Engineer: The target is a Bacillota protein annotated as containing a RecX first three-helical domain, and the binder is a nanobody.

Target sequence: MTAHSGLSNAVDEAVKLLSRKAYSEKNLADKLVTVGFDRTEVAECLHSLRNWHYINDREFAINRIKQLQTRLKSRAYTRLDLENLGLPKDLAGELLNTLYPEEQELRIAQQLLQKKANSQVNLRKMWAFLVRAGFSENTVHHCFPGIDPT

Starting nanobody: QVQLVESGGGLVQTGGSLRLSCAASGRTFSKQWMGWFRQAPGKEREFVSSISWTVNLTFYANSVKGRFTISRDNAKNTVYLQMNSLKAEDTAVYYCAALNDPWQDVNNPENYNYWGQGTQVTVSS

Where does it sit?

Analyst: Against the target's helical residues around Gln114, Leu123 and Cys143, and its loops at Ala117 to Asn122 and Pro145 to Ile147. Numbering is sequential along each chain; positions we discuss below 110 are the binder's, and the rest are the target's. Every structure and outcome here is computed, with no affinity measurement behind it. Each variant is compared with the incumbent, the best design so far.

Engineer: In the binder's CDR2, Leu57 touches Leu113 and Gln114, and Thr58 hydrogen-bonds to Gln114. In CDR3, Pro102 meets Ile147. What do L57A, T58Y and P102W together do to affinity?

Analyst: They reduce it sharply in the prediction, leaving no reliable pose. Lost nonpolar contact, lost hydrogen bonding or added bulk could each be responsible.

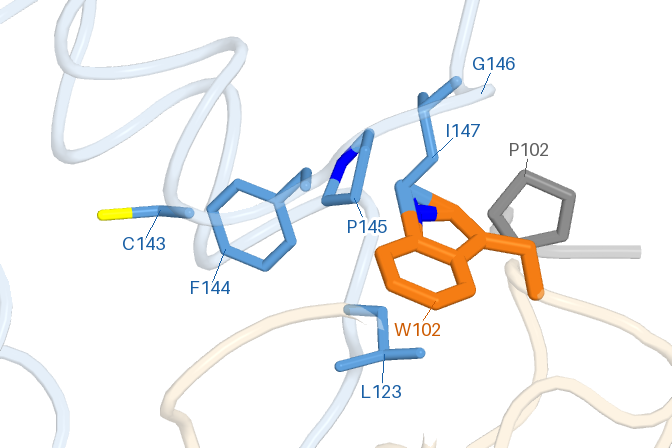
P102W near the target's Leu123 and Cys143 to Ile147, with the old side chain gray, the new one orange and target residues blue. The close-ups each come from a single predicted structure, whose polar contacts are dashed; the text follows the consensus of the predictions, so the two can differ.

Engineer: Would you expect T58S alone, at that Gln114 contact, to loosen the hold?

Analyst: Yes, the modelled hold loosens, and the binder's placement becomes uncertain. Serine keeps the hydroxyl, so threonine's methyl branch may help orient it.

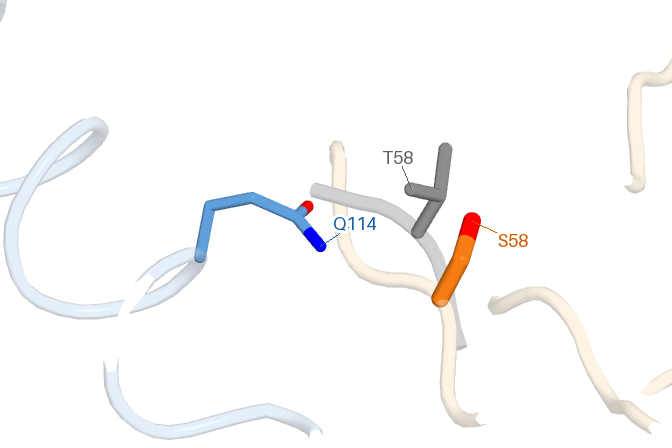
T58S beside the target's Gln114.

Engineer: In CDR3, Asp105 hydrogen-bonds to Asn122 and Asn107 touches Val121. Is binding worse or better with D105T and N107F?

Analyst: Worse, the prediction says. Without a dependable pose, I can't tell which mutation is responsible.

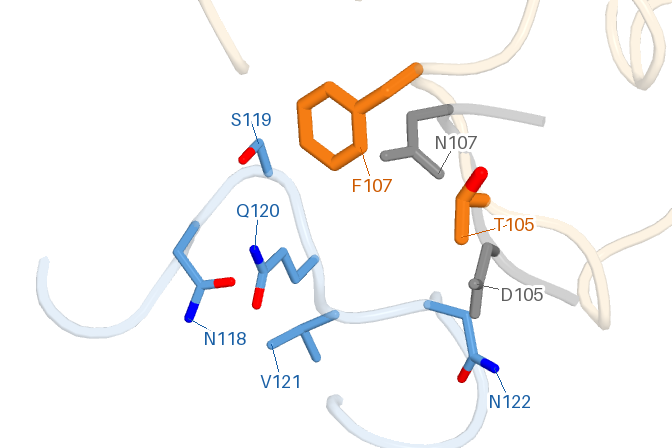
D105T and N107F along the target's Asn118 to Asn122.

Engineer: Val106 pairs its backbone with Val121 and rests against Leu123. What does V106Y do to affinity?

Analyst: Predicted affinity drops steeply, and no clear pose emerges. Tyrosine's ring is probably too large for a spot where the backbones approach so closely.

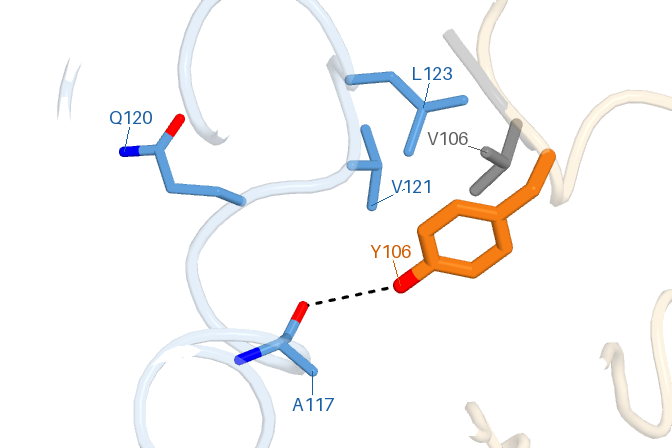
V106Y near the target's Ala117, Val121 and Leu123.

Engineer: CDR2's Phe59 contacts Ala117, Val121, Leu123 and Met126, while CDR3's Leu99 grazes Leu123. Should F59V with L99P loosen the hold?

Analyst: No, the predicted hold is about unchanged, so the incumbent stays. Val59 lies against Asn118, Ser119 and Val121, and Pro99 makes no lasting contact. New contacts from the binder's Trp103 and Asn107 may offset the missing ring.

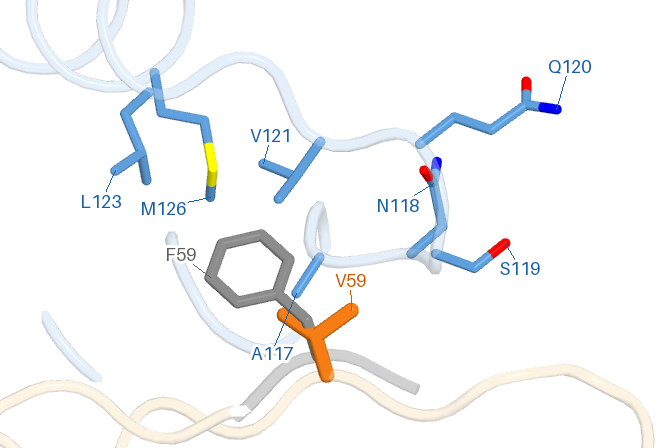
F59V near the target's Ala117 to Val121, Leu123 and Met126.

Engineer: Trp33, in CDR1, leans on Leu123 and Phe144. Does binding get worse or better with W33L?

Analyst: Better, as modelled, and this becomes the incumbent. Leu33 only brushes Leu123, which the binder's Trp103 now reaches. The smaller side chain may let CDR3 settle closer.

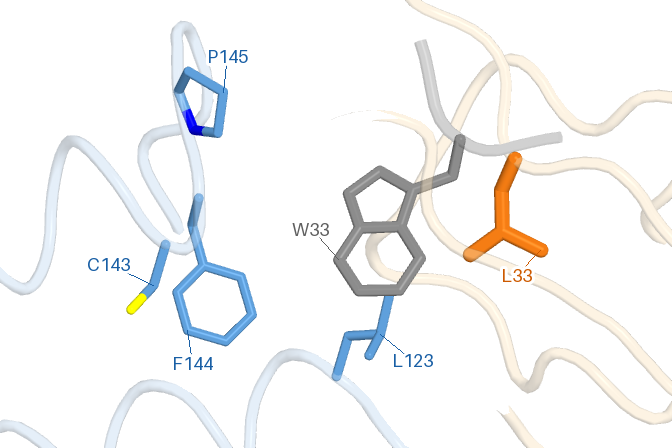
W33L near the target's Leu123 and Phe144.

Engineer: CDR1's Gln32 has no consistent contact, and CDR3's Gln104 skims Val121. What do Q32F and Q104G do to affinity?

Analyst: They raise predicted affinity, and both carry forward. Gly104 forms a backbone hydrogen bond with Leu123, and the binder's Val55 gains His142, while Phe32 stays unengaged. Glycine's flexibility could allow that bond, though neither mutation is tested alone.

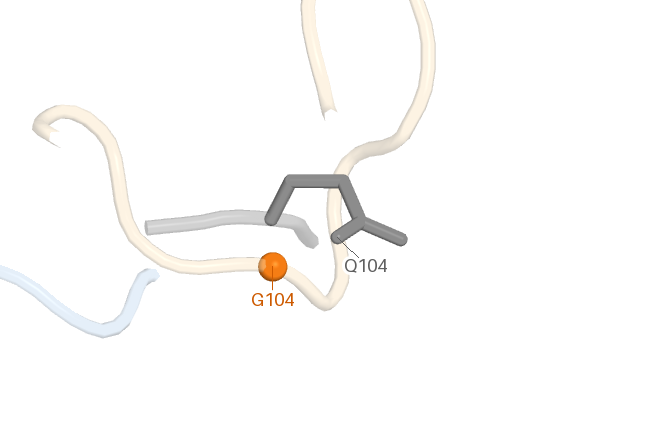
Q104G, with no target residue close enough to draw.

Engineer: In CDR2, Thr54 bonds to His142's backbone and touches Pro145, and Asn56 grazes Gln114. CDR3's Trp103 lies against Arg124, Trp127, Ile147 and Asp148. Would T54S, N56P and W103D loosen the hold?

Analyst: No, the computed hold is much the same, and the incumbent remains. The pose shifts: Ser54 bonds to Cys143's backbone, Pro56 still grazes Gln114, and Asp103 forms a salt bridge with Arg124 and a backbone hydrogen bond to Asn122. These polar gains may balance the lost aromatic surface and some lost CDR2 contacts.

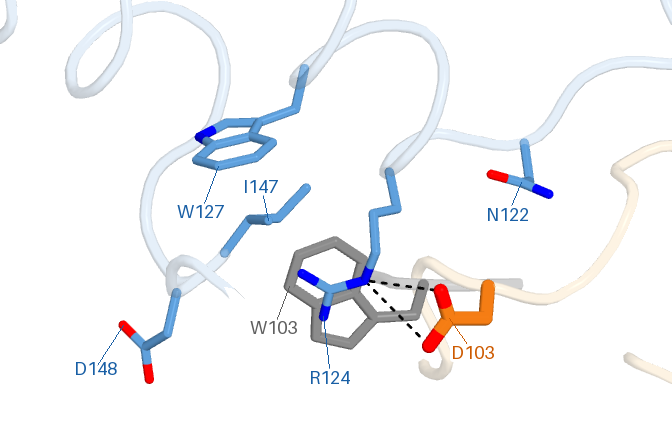
W103D near the target's Asn122, Arg124, Trp127 and Ile147.

Engineer: Ser30, in CDR1, makes no regular contact. Is S30N worse or better for binding?

Analyst: Worse, most likely, going by the model. Asn30 stays off the target too. The binder's Phe32 gains Pro145 and Gly146, but Gly104 loses its bond to Leu123, among other CDR3 losses, suggesting an indirect effect on seating.

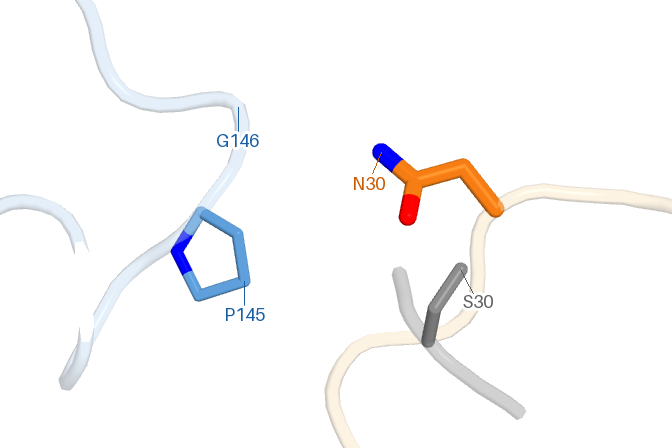
S30N near the target's Pro145 and Gly146, with the old binder laid onto the new pose.

Engineer: Phe59 still meets Ala117, Val121, Leu123 and Met126, and Val106 touches Val121 and Leu123. What do F59S and V106I do to affinity?

Analyst: They greatly reduce it in the prediction, with no trustworthy pose. Serine gives up nonpolar surface and isoleucine may crowd the backbone pairing, but I can't separate the two.

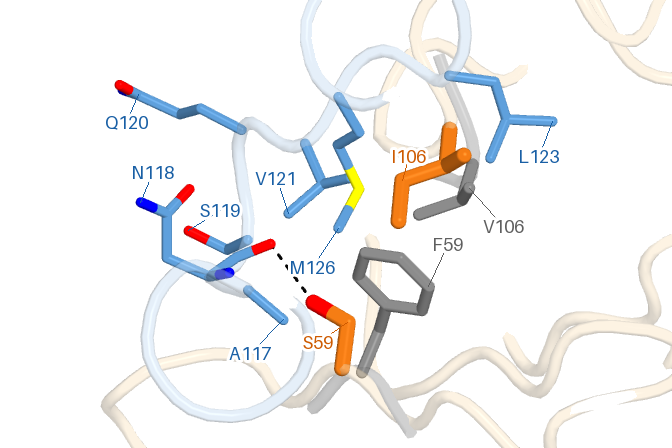
F59S and V106I near the target's Ala117 to Val121, Leu123 and Met126.

Engineer: Would S30D, T54I and F59M loosen the hold? Ser30 is free, Thr54 bonds to His142, and Phe59 has those same neighbours.

Analyst: Yes, the expected hold is far looser. Asp30 stays free, Ile54 touches His142 and Pro145 without a hydrogen bond, and Met59 keeps only Val121. Gly104's bond to Leu123 also goes. These losses probably add up.

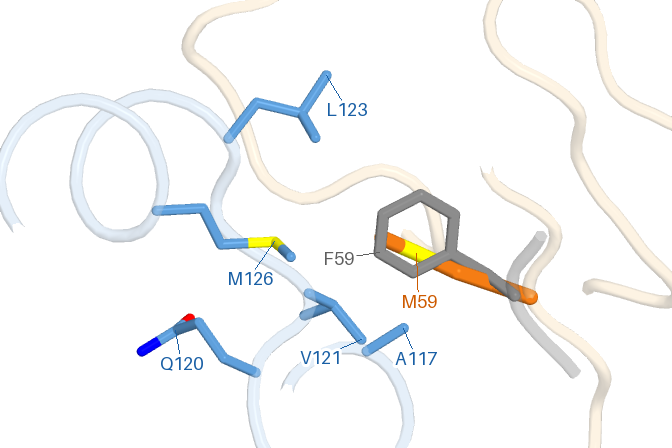
F59M near the target's Ala117, Val121, Leu123 and Met126.

Engineer: CDR2's Val55 contacts Gln110, His142 and Cys143. Trp103 still lies along Arg124, and Asp105 touches Val121 and bonds to Asn122. Worse or better with V55I, W103D and D105I?

Analyst: Better, by prediction, making this the incumbent. Ile55 keeps Gln110 and Cys143, Asp103 pairs with Arg124 and bonds to Asn122 through its backbone, and Ile105 meets Gln120. The binder's Phe32 now reaches Leu123, Gly146 and Ile147, although Gly104's bond disappears. Charge pairing and extra nonpolar contact plausibly help, but W103D's earlier variant only tied, so it can't take the credit alone.

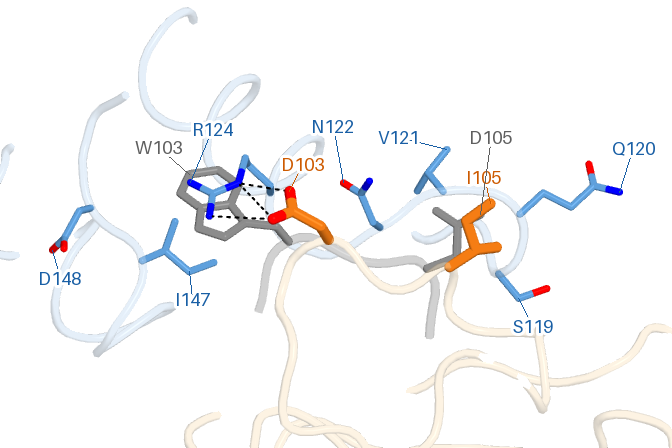
W103D and D105I near the target's Gln120, Asn122 and Arg124.

Engineer: Asp103 now pairs with Arg124, Ile105 touches Gln120, and neighbouring Asn108 is unengaged. What do D103S, I105T and N108L do to affinity?

Analyst: They leave predicted affinity about level, and aren't kept. Ser103 loses the salt bridge but retains the backbone bond to Asn122, Thr105 still meets Gln120, and Leu108 stays free. Val106 gains a backbone bond with Ser119, so the salt bridge appears replaceable.

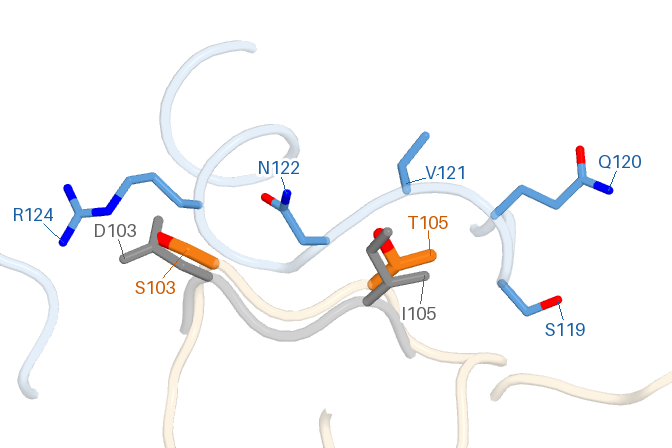
I105T and D103S near the target's Gln120, Asn122 and Arg124.

Engineer: Phe59 now spans Ala117, Asn118, Ser119, Leu123 and Met126. Would you expect F59T to loosen the hold?

Analyst: Yes, it loosens in the model. Thr59 keeps the loop but loses Leu123 and Met126, and the binder's Phe32 loses its contacts. Reach and nonpolar character probably matter here, although similarly sized valine was tolerated alongside L99P in an earlier design.

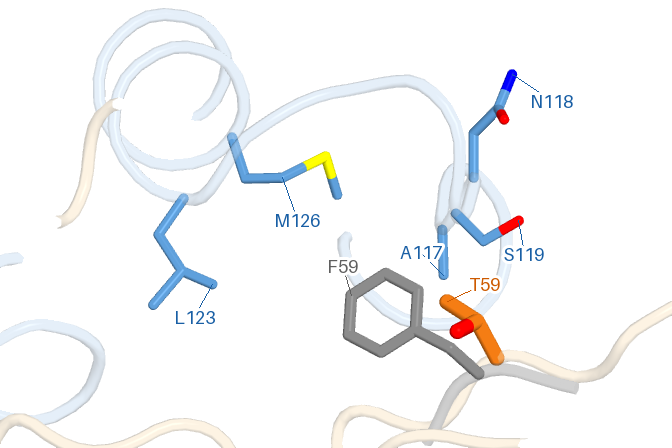
F59T near the target's Ala117 to Ser119, Leu123 and Met126.

Engineer: Asn107 pairs its backbone with Ser119 and lies against Ser119 and Gln120. Does N107L make binding worse or better?

Analyst: Most likely neither, as computed, so the incumbent stands. Leu107 preserves those contacts, and Val106 adds a backbone bond with Ser119. The amide side chain seems dispensable.

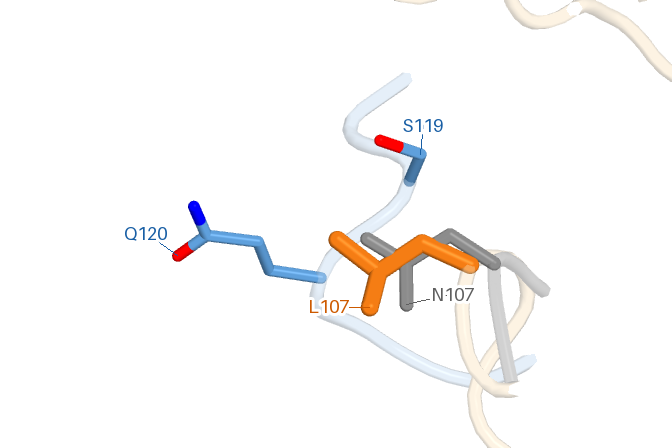
N107L beside the target's Ser119 and Gln120.

Engineer: CDR1's Phe29 is off the target, while Thr54 now bonds to Cys143's backbone and touches Pro145. What do F29S and T54S do to affinity?

Analyst: Predicted affinity hardly moves, and neither is adopted. Ser29 stays free and Ser54 keeps both contacts, suggesting that the hydroxyl is what counts at 54.

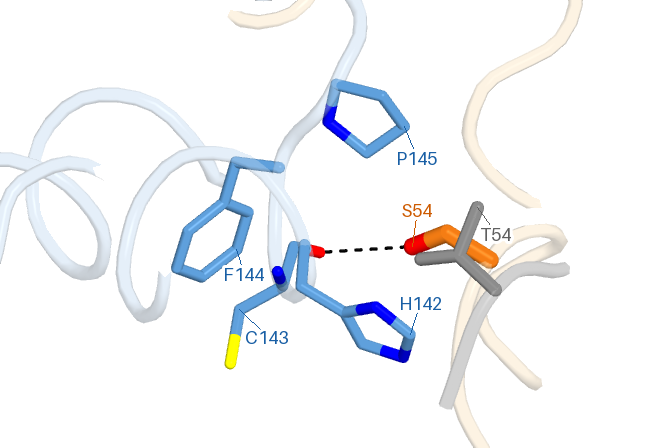
T54S beside the target's His142 to Pro145.

Engineer: Ile55 rests on Gln110 and Cys143, and Phe59 bridges the Ala117 loop to Leu123 and Met126. Would I55Y and F59W loosen the hold?

Analyst: Yes, the modelled hold loosens greatly. Tyr55 has no stable contact, Trp59 loses Met126, and Phe32 disengages. One or both larger rings may keep the binder from seating.

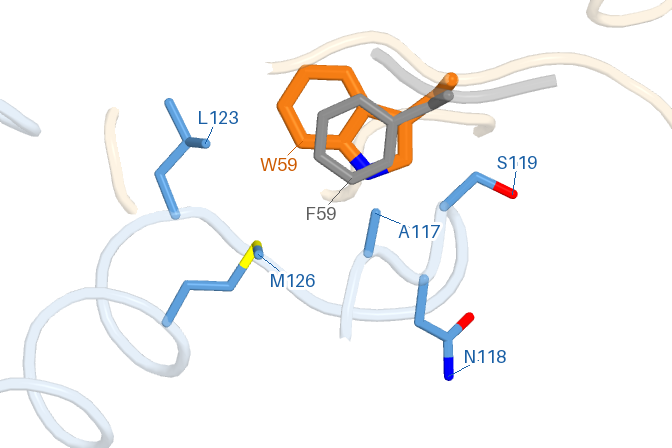
F59W near the target's Ala117 to Ser119, Leu123 and Met126.

Engineer: Which design is best overall?

Analyst: The one carrying Q32F, W33L, V55I, W103D, Q104G and D105I. It is predicted to bind far better than the start, with moderate confidence in its interface.

Final nanobody: QVQLVESGGGLVQTGGSLRLSCAASGRTFSKFLMGWFRQAPGKEREFVSSISWTINLTFYANSVKGRFTISRDNAKNTVYLQMNSLKAEDTAVYYCAALNDPDGIVNNPENYNYWGQGTQVTVSS

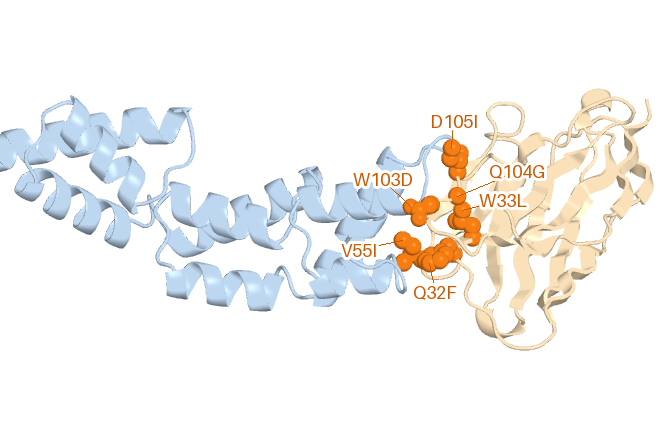
The final complex, with the target pale blue, the binder pale orange and side chains that differ from the start as orange spheres.

Engineer: What does this target want from a binder?

Analyst: In CDR2, the predictions favor a small hydroxyl side chain at 54 for the target's backbone near Cys143, compact aliphatic residues at 55 and 57, threonine at 58 for Gln114, and phenylalanine at 59 reaching Leu123 and Met126. In CDR1, they favor leucine over tryptophan at 33, with Phe32 beside it covering Leu123 and Ile147.

In CDR3, they favor backbone hydrogen bonds along the target's Ser119 to Arg124, with Pro102, Gly104 and Val106 in place. Aspartate at 103 complements Arg124, though 103, 105 and 107 tolerate some variety. They argue against tyrosine at 106, serine at 58, threonine at 59, larger rings at 55 and 59 together, and assuming that a noncontacting position such as 30 is safe to change.